# Tuning an antibody Fv against a Chitinophagaceae sorting-domain protein

Our target was a Por secretion system C-terminal sorting domain-containing protein from Chitinophagaceae, possibly just one domain of it: MYIQSLQPNLVDTSSYLTVQADRTGRLILKVLDVEGRMAKTVVTNISEGVQQLVVNMSDLVSGRYIMNAFSGDVFIKSIKFEKQ

We started from this antibody Fv: VH: EVQLVESGGGLVQPGGSLRLSCAASGFTFSDYGMNWVRQAPGKGLEWVGEITKFSDRITTHYAESVKGRFTISRDDSKNSLYLQMNSLKTEDTAVYYCAREYSYYYDSYRDSDGEDPWGQGTTVTVSS VL: DIVMTQTPLSLSVTPGQPASISCKSSQSYLGPMLLWFLNWVLQKPGQSPQRLIYELENRSSGVPDRFSGSGSGTDFTLKISRVEAEDVGVYYCMQDLFDQTFGQGTKLEIK

A model of the two together, with the target as the first chain:
């Protein structure tokens, strides 16, 4: 499982995460603030192929964040973004 | 060949102002965030701030030591980065470098060869 | 604030011998994520800084494979398997998770 992009990464309400998977798998997104506190968790299944996931961020206060992406329990990538 | 060239350094009195420029070439400047980093004489590297690039929007962040006194801006049509320095103090004396931001914010657009260009620096001296 | 502490601050090495530089982050780090935002920067005498290692262990373009980065938790290491004369300079660890912070630097000299 492979993360292609998060766009926009200066976010007003939502952003689009583009994911590529070789097979159906479980995607976990853990969003952390600058203090290292868990601000949001998203768990979803991803089918084979390229998909866009809408990530709703309207519940986040303005600030800088790290999104940690996992394929099941395997870490894929960290992505920085900013909530307006 | 990626190049960054800083200019606008000089001698200035405490409380004065100075504007630094960084001319970029050899890459699509509008796709990247940029950093300012400084080095006081005989000292290590110190981050000054960043201007992060998003599609049609930008944000800036500053080190606490310069917040409120320094302003980072950019002009993508001129491939140029700027540092406006106001209320200068003797501790701002340093060589100032511009550097291209590593693409953590543009994960799918990461530089293909891991290239991270720094400029050659421009010297700012703040003294009475 | 994430403070980066390097040891040693100065290192004198006979050519062909290995060298190792340690970098430790303060307790303000964000668990294993800091590993992905750890960099090593080299400043050769009279030159601008250059990024040597990014994302803990990846070499920048043109960096010889005798340089390697590693680490876990709060402890990070840059190793040079065989030091050459061209390796002289000051090595900085740097984290760029949110704001950037640099270690104090380690000056490498040839004995």
């Amino acid at each position: 499982m492979y993360i292609q992009s998060l766009q926009p990464n200066l976010v007003d309400t939502s952003s689009y995460l583009t994911v590529q998977a070789d097979r159906t798998g479980r995607l976990i997104l853990k969003v952390l603030d600058v203090e290292g506190r868990m601000a949001k968790t998203v768990v979803t299944n991803i089918s084979e192929g390229v998909q866009q996931l809408v990530v709703n961020m309207s519940d986040l206060v303005s600030g800088r964040y790290i999104m940690n992406a996992f394929s099941g329990d395997v870490f894929i990538k960290s992505i920085k973004f900013e909530k307006q | 060949e990626v190049q960054l060239v800083e200019s606008g350094g000089g001698l200035v009195q405490p409380g004065g102002s100075l504007r630094l420029s960084c001319a970029a070439s050899g890459f699509t400047f509008s796709d990247y965030g940029m950093n300012w980093v400084r080095q006081a004489p005989g000292k290590g590297l110190e981050w000054v701030g960043e201007i992060t690039k998003f599609s049609d929007r930008i944000t800036t962040h500053y080190a606490e030591s310069v917040k409120g006194r320094f302003t980072i801006s950019r002009d993508d049509s001129k491939n140029s980065l700027y540092l406006q320095m106001n209320s200068l103090k003797t501790e701002d004396t340093a060589v100032y470098y511009c550097a291209r931001e590593y693409s953590y914010y543009y994960d799918s657009y990461r530089d293909s060869d891991g290239e991270d260009p720094w400029g050659q620096g421009t010297t700012v001296t703040v003294s009475s | 604030d994430i403070v980066m502490t390097q040891t040693p601050l100065s290192l004198s090495v006979t050519p062909g011998q290995p060298a190792s530089i340690s970098c430790k982050s303060s307790q303000s780090y964000l668990g294993p994520m800091l590993l992905w935002f750890l960099n090593w920067v080299l400043q050769k005498p009279g030159q601008s800084p250059q990024r040597l290692i990014y994302e803990l262990e990846n070499r920048s373009s043109g960096v010889p494979d005798r340089f390697s980065g590693s680490g876990s938790g709060t402890d990070f290491t840059l190793k040079i398997s065989r030091v050459e004369a061209e390796d002289v300079g000051v090595y900085y660890c740097m984290q760029d998770l949110f704001d950037q912070t640099f270690g104090q630097g380690t000056k490498l000299e040839i004995k």

In the starting model, VH lay against target loop residues Asn9, Leu10 and Asp12 and the strand carrying Lys80 to Glu82. VL covered strand residues including target Arg64, Ile66 and Phe75, and both chains met at target Lys80. Residues are numbered sequentially along each chain, without an antibody numbering scheme.

All structures and binding effects here were computed, and none was tested experimentally. Each candidate was built from, and compared with, the best design so far, which I'll call the reference.

## 1. VH R57L

Binding-wise, the R57L variant was predicted to be about unchanged. In CDR-H2, Arg57 had rested against target Leu10 and Gln84 and formed a salt bridge with target Asp12. Leucine kept only the Leu10 contact. New CDR-H3 contacts, including a backbone hydrogen bond between VH Tyr104 and target Lys80, may have compensated. Arginine stayed.

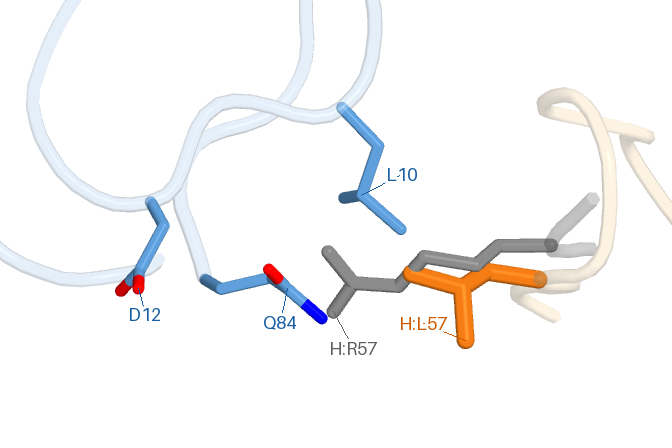
VH R57L, with the old side chain in gray, the new one in orange, and target Leu10, Asp12 and Gln84 in blue. These views use one predicted model apiece and draw its polar contacts as dashes; the text goes by what most predictions agree on, which may be fewer bonds.

## 2. VL D96K

D96K rendered the modeled binder far less potent than the reference. The backbone of Asp96, in CDR-L3, had hydrogen-bonded to target Lys80. The variant could not be placed reliably, so I can only infer that a positive charge was unwelcome so near that lysine.

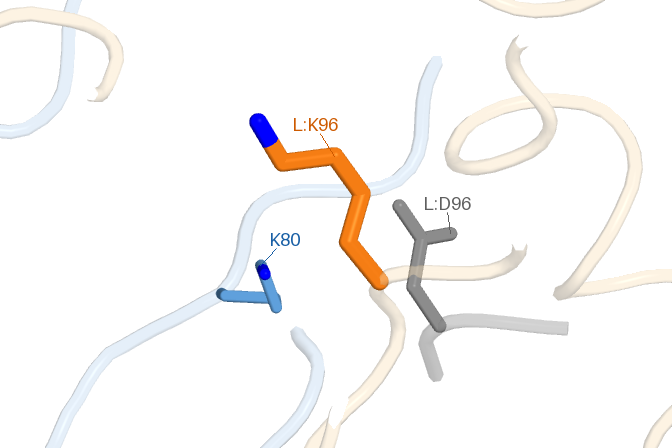
VL D96K beside target Lys80.

## 3. VL F98R

The computed binding call for F98R was essentially no change. Phe98, in CDR-L3, had nestled against target Val34, Arg64, Tyr65 and Ile66. Of these, arginine kept only Val34, but it added a hydrogen bond to that residue's backbone and a salt bridge with target Glu35. Polar contacts apparently made up for lost packing, and the reference stood.

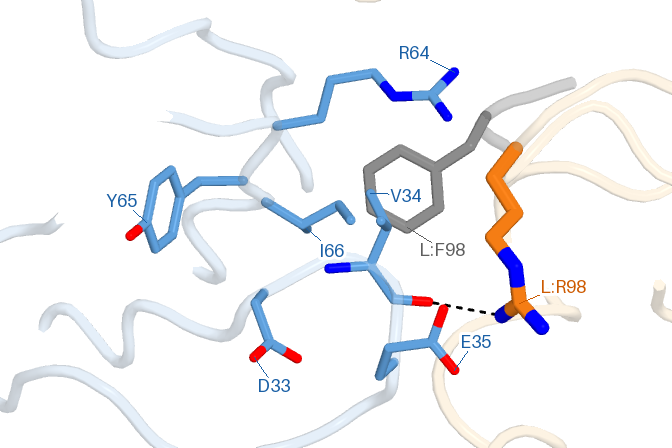
VL F98R with target Val34, Glu35, Arg64, Tyr65 and Ile66.

## 4. VH Y104D

In predicted binding, the Y104D variant was roughly level with the reference. Tyr104, in CDR-H3, had leaned on target Lys80, whereas aspartate found no lasting partner. That packing seemed dispensable in the starting design, though the mutation was not adopted.

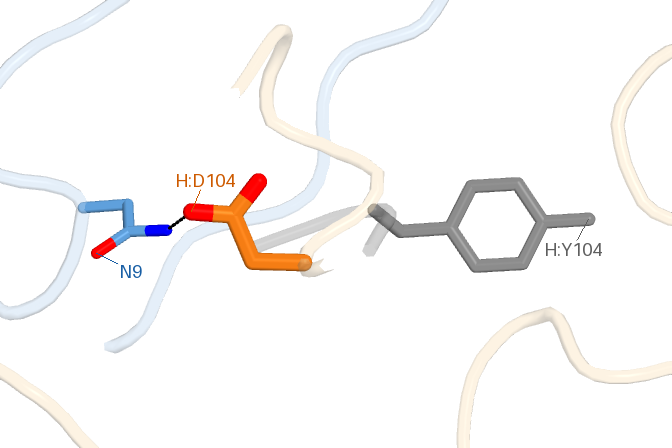
VH Y104D near target Asn9, with the old binder overlaid on the new pose.

## 5. VH D107S

D107S left the binder about equally potent in the model. Asp107, also in CDR-H3, had only grazed target Gln4 and Lys77, and serine just brushed Lys77. There was probably little here to lose, and aspartate remained.

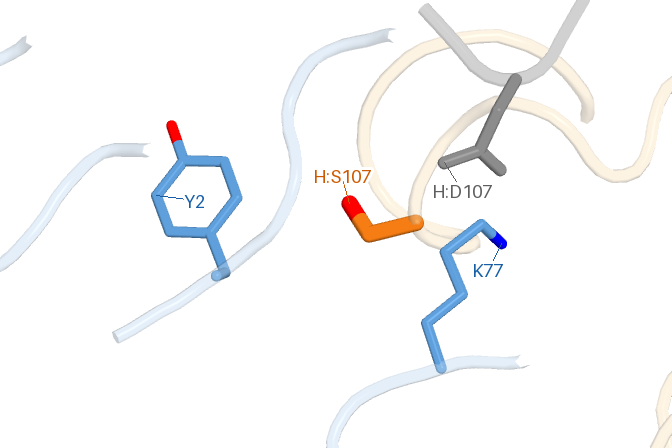
VH D107S near target Tyr2 and Lys77, with the old binder overlaid on the new pose.

## 6. VL W36M

The predicted binding call for W36M was a gain. Framework residue Trp36 had contacted target Phe75, and methionine reached both Phe75 and Ser78. A slimmer, flexible side chain may have fitted this strand surface better.

The backbone hydrogen bond between VH Tyr104 and target Lys80 also appeared, although it had done so in candidates 1 and 3 without a net benefit. This candidate became the reference.

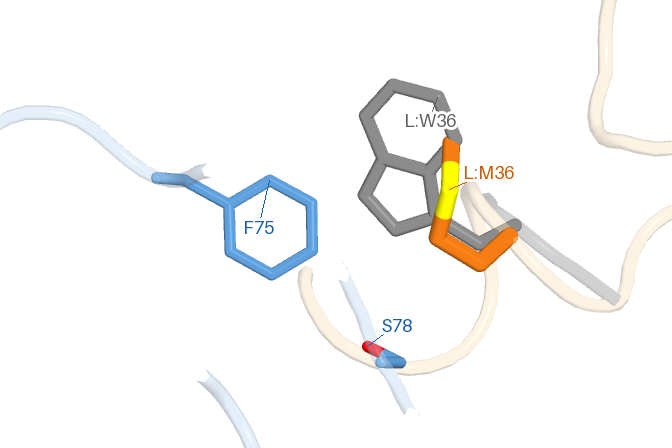
VL W36M beside target Phe75 and Ser78.

## 7. VL F37L

Binding-wise, the F37L variant was predicted to be severely impaired. In the reference, framework residue Phe37 had spanned target Ile66, Ser78 and Lys80. With leucine, no trustworthy pose emerged. Leucine is hydrophobic too, so I suspect the ring's size and flat face mattered.

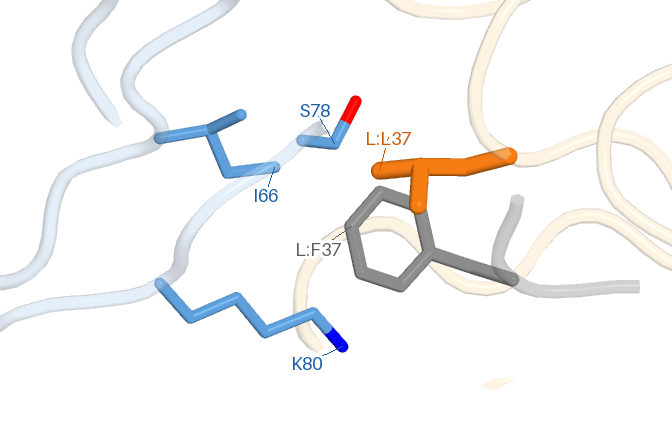
VL F37L with target Ile66, Ser78 and Lys80.

## 8. VL F98M

F98M made the binder much less potent, according to the prediction. Phe98 had lain against target Asp33, Val34, Arg64, Tyr65 and Ile66, with its backbone hydrogen-bonded to Arg64. The variant had no dependable placement.

Remember that arginine had been tolerated here, albeit in the earlier reference. Methionine may have failed because it offered neither the ring's broad packing nor arginine's polar alternatives.

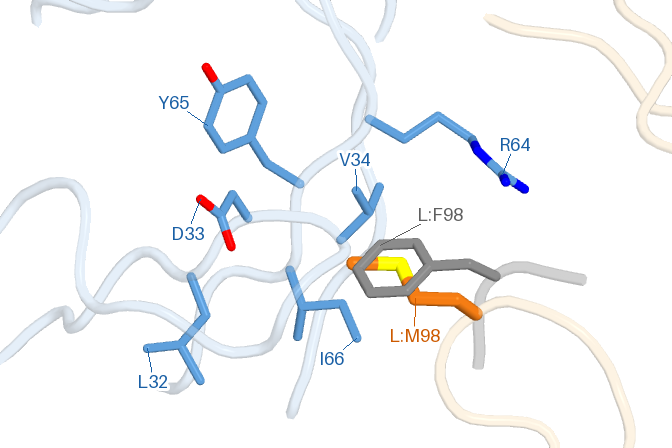
VL F98M among target Asp33, Val34, Arg64, Tyr65 and Ile66.

## 9. VH Y105Q

The computed binding call for Y105Q was a large loss. Tyr105, in CDR-H3, had pressed against target Asn9, Lys80 and Phe81, and its backbone had hydrogen-bonded to Asn9. With glutamine, the model could not settle on a convincing complex. A smaller polar side chain probably could not bridge loop and strand as the ring had.

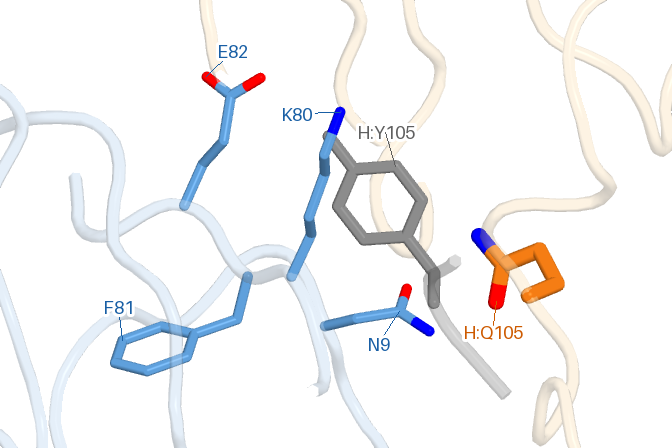
VH Y105Q overlaid on the earlier design's pose, with target Asn9, Lys80, Phe81 and Glu82.

## 10. VH Y104V

In modeled binding, the Y104V variant was impaired. Tyr104 had by now both packed against target Lys80 and paired with its backbone. Valine's backbone bonded to target Asn9 instead, while VH Tyr105 lost target Lys80 and VH Phe54 lost target Glu82.

The beta-branched side chain may have shifted the loop. The harmless aspartate mutation had been made in a reference that lacked this backbone pairing, perhaps with less to disrupt.

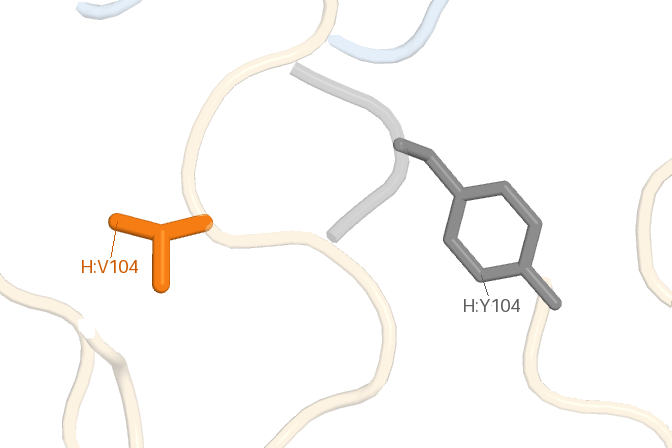
VH Y104V, with the old binder overlaid on the new pose and no target residue near enough to draw.

## 11. VH Y105L

Y105L left the binder far less potent in the prediction. Where tyrosine had engaged target Asn9, Lys80 and Phe81, leucine gave no reliable arrangement to inspect. A polar and an aliphatic replacement had now both failed, which suggested a need for the large aromatic side chain.

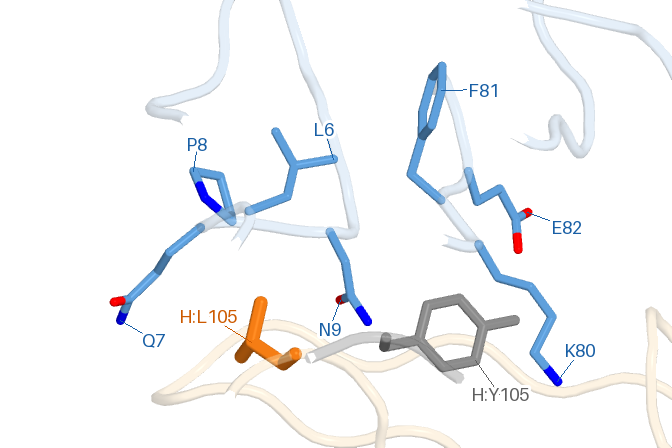
VH Y105L with target Leu6 through Asn9 and Lys80 through Glu82.

## 12. VH Y104L

The predicted binding call for Y104L was a loss. Leucine gave up both of tyrosine's contacts with target Lys80 and only skimmed target Asn9. VH Tyr105 lost target Phe81, and VH Phe54 again lost target Glu82. A new salt bridge between VH Asp107 and target Lys77 apparently could not offset that disturbance.

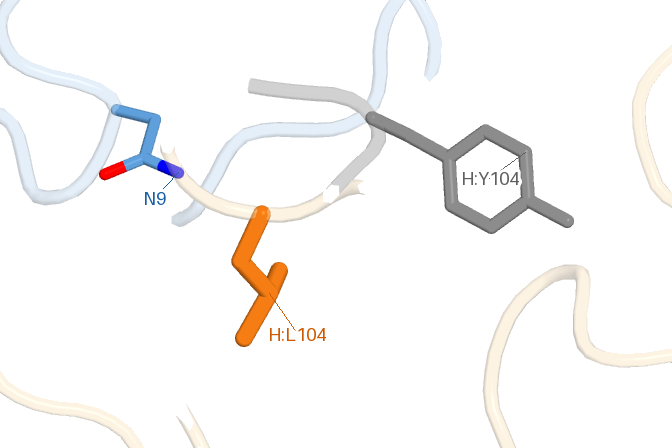
VH Y104L near target Asn9, with the old binder overlaid on the new pose.

## 13. VH I58T

Binding-wise, the I58T variant was predicted to be improved. Neither isoleucine nor threonine at this CDR-H2 position touched the target consistently, and the backbone of VL Phe98 even lost its hydrogen bond to target Arg64. The contacts did not explain the gain. I58T joined VL W36M in the reference.

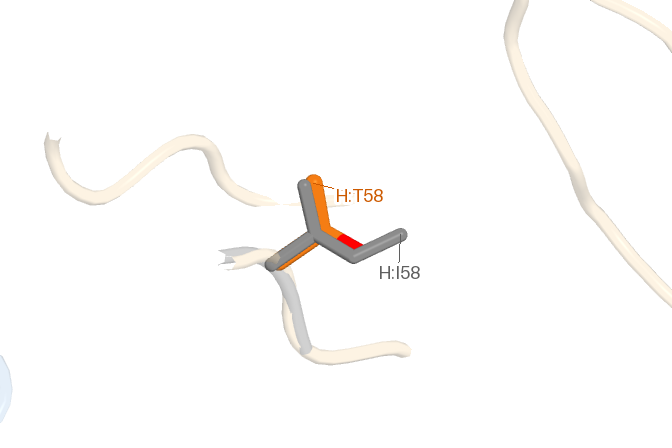
VH I58T, with no target residue near enough to draw.

## 14. VH Y109D

Y109D left the modeled binder about as potent as the reference. Neither residue at this CDR-H3 position held on to the target, which may be why so big a chemical change mattered so little. VH Tyr106 picked up a hydrogen bond to target Lys77, but the reference stayed as it was.

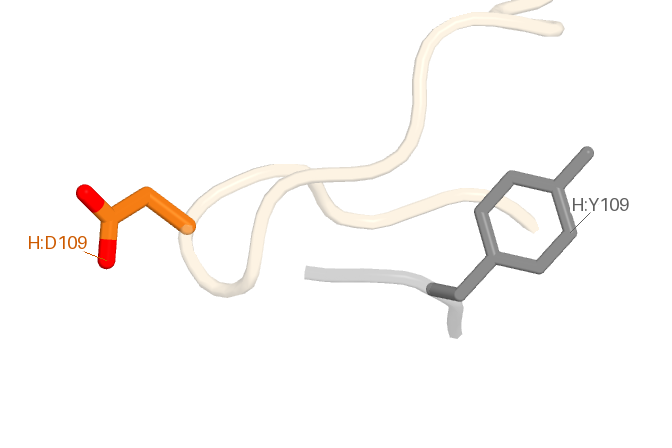
VH Y109D, with the old binder overlaid on the new pose and no target residue near enough to draw.

## 15. VH F54H

The computed binding call for F54H was a gain. Phe54, in CDR-H2, had sat against target Asn9, Leu10 and Glu82. Histidine preserved the packing with Leu10 and Glu82 and formed a hydrogen bond to Asn9. A ring with polar nitrogens plausibly suited this partly polar patch better, and F54H was carried forward.

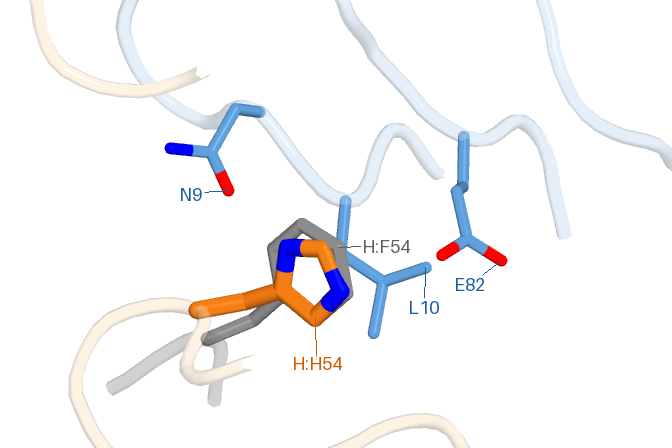
VH F54H with target Asn9, Leu10 and Glu82.

## 16. VL M33F

In predicted binding, the M33F variant was about unchanged. Met33, in CDR-L1, had touched target Leu32 and Ile66. Phenylalanine kept Leu32 and exchanged Ile66 for target Asn68. It looked like an even trade between hydrophobic side chains, and methionine stayed.

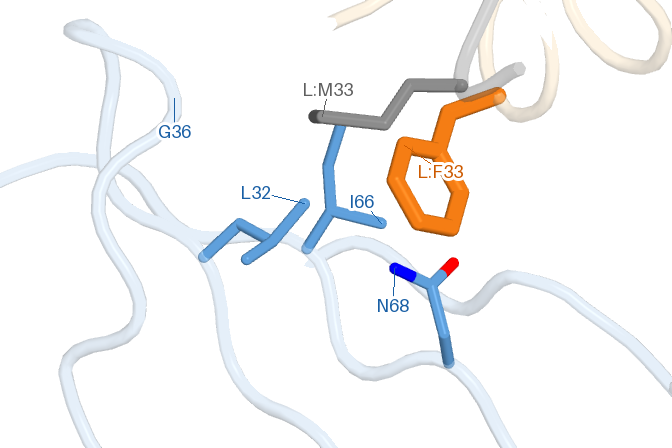
VL M33F with target Leu32, Gly36, Ile66 and Asn68.

## 17. VH T59L

T59L rendered the binder far less potent in the model. Thr59, in CDR-H2, had contacted target Leu10 and Glu82 and hydrogen-bonded to the latter. Leucine still touched both but lost the bond, and VH His54 and His61 stopped packing against target Glu82. Replacing a small hydroxyl-bearing residue with nonpolar bulk probably unsettled the whole cluster around that carboxylate.

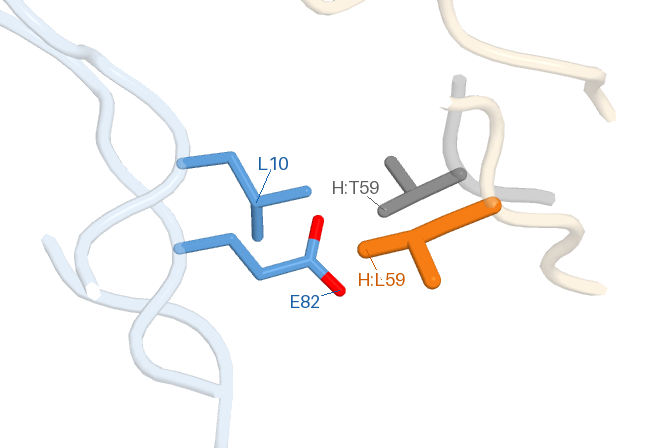
VH T59L beside target Leu10 and Glu82.

## 18. VH Y104P

The predicted binding call for Y104P was a loss. Tyrosine's packing and backbone bond with target Lys80 disappeared, and proline made no stable contact. VH Tyr106 and Tyr109 gained contacts, but VH His54, His61 and Tyr105 each lost one.

Proline is rigid and has no amide hydrogen, yet valine and leucine had lost the same bond. A displaced loop seemed the likelier common cause.

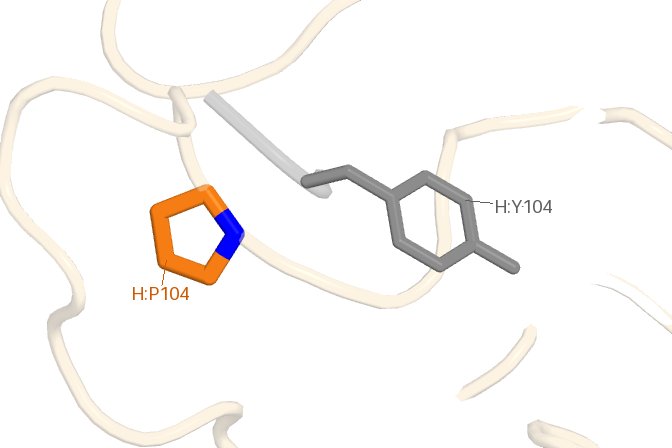
VH Y104P, with the old binder overlaid on the new pose and no target residue near enough to draw.

## What this target wanted

The best design carried VL W36M, VH I58T and VH F54H: VH: EVQLVESGGGLVQPGGSLRLSCAASGFTFSDYGMNWVRQAPGKGLEWVGEITKHSDRTTTHYAESVKGRFTISRDDSKNSLYLQMNSLKTEDTAVYYCAREYSYYYDSYRDSDGEDPWGQGTTVTVSS VL: DIVMTQTPLSLSVTPGQPASISCKSSQSYLGPMLLMFLNWVLQKPGQSPQRLIYELENRSSGVPDRFSGSGSGTDFTLKISRVEAEDVGVYYCMQDLFDQTFGQGTKLEIK

It was predicted to bind far better than the starting design, with moderate confidence in the modeled interface.

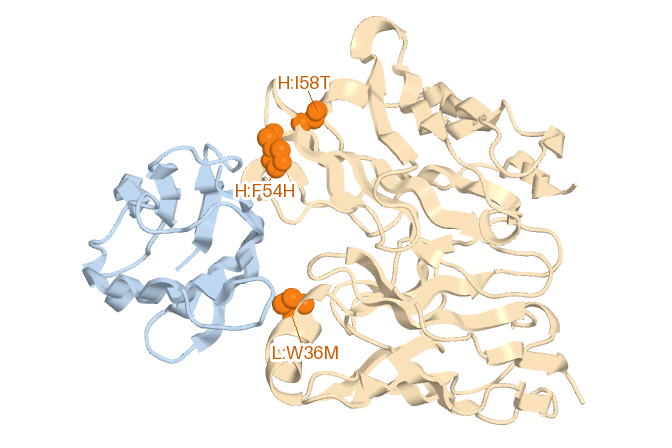
The final complex, with the target in pale blue, the binder in pale orange and the mutated side chains as orange spheres.

So what should you take away? On the target's strands, the predictions favored aromatic rings at VH Tyr105, VL Phe37 and VL Phe98, together covering the surface around target Ile66 and Lys80. Aliphatic replacements were very costly at all three, although arginine found other contacts at VL 98. Nearby, methionine was preferred to tryptophan at VL 36, and VL 33 accepted methionine or phenylalanine.

Around target Asn9, Leu10 and Glu82, the predictions favored side chains that could both pack and hydrogen-bond, namely VH His54 and Thr59. Threonine was also preferred at VH 58, for no visible reason, while VH 57, 107 and 109 tolerated the mutations tried.

Finally, the models favored keeping VH Tyr104 and VL Asp96, whose backbones engaged target Lys80. They argued against valine, leucine or proline at VH 104, against lysine at VL 96, and against nonpolar bulk where VH Thr59 met target Glu82.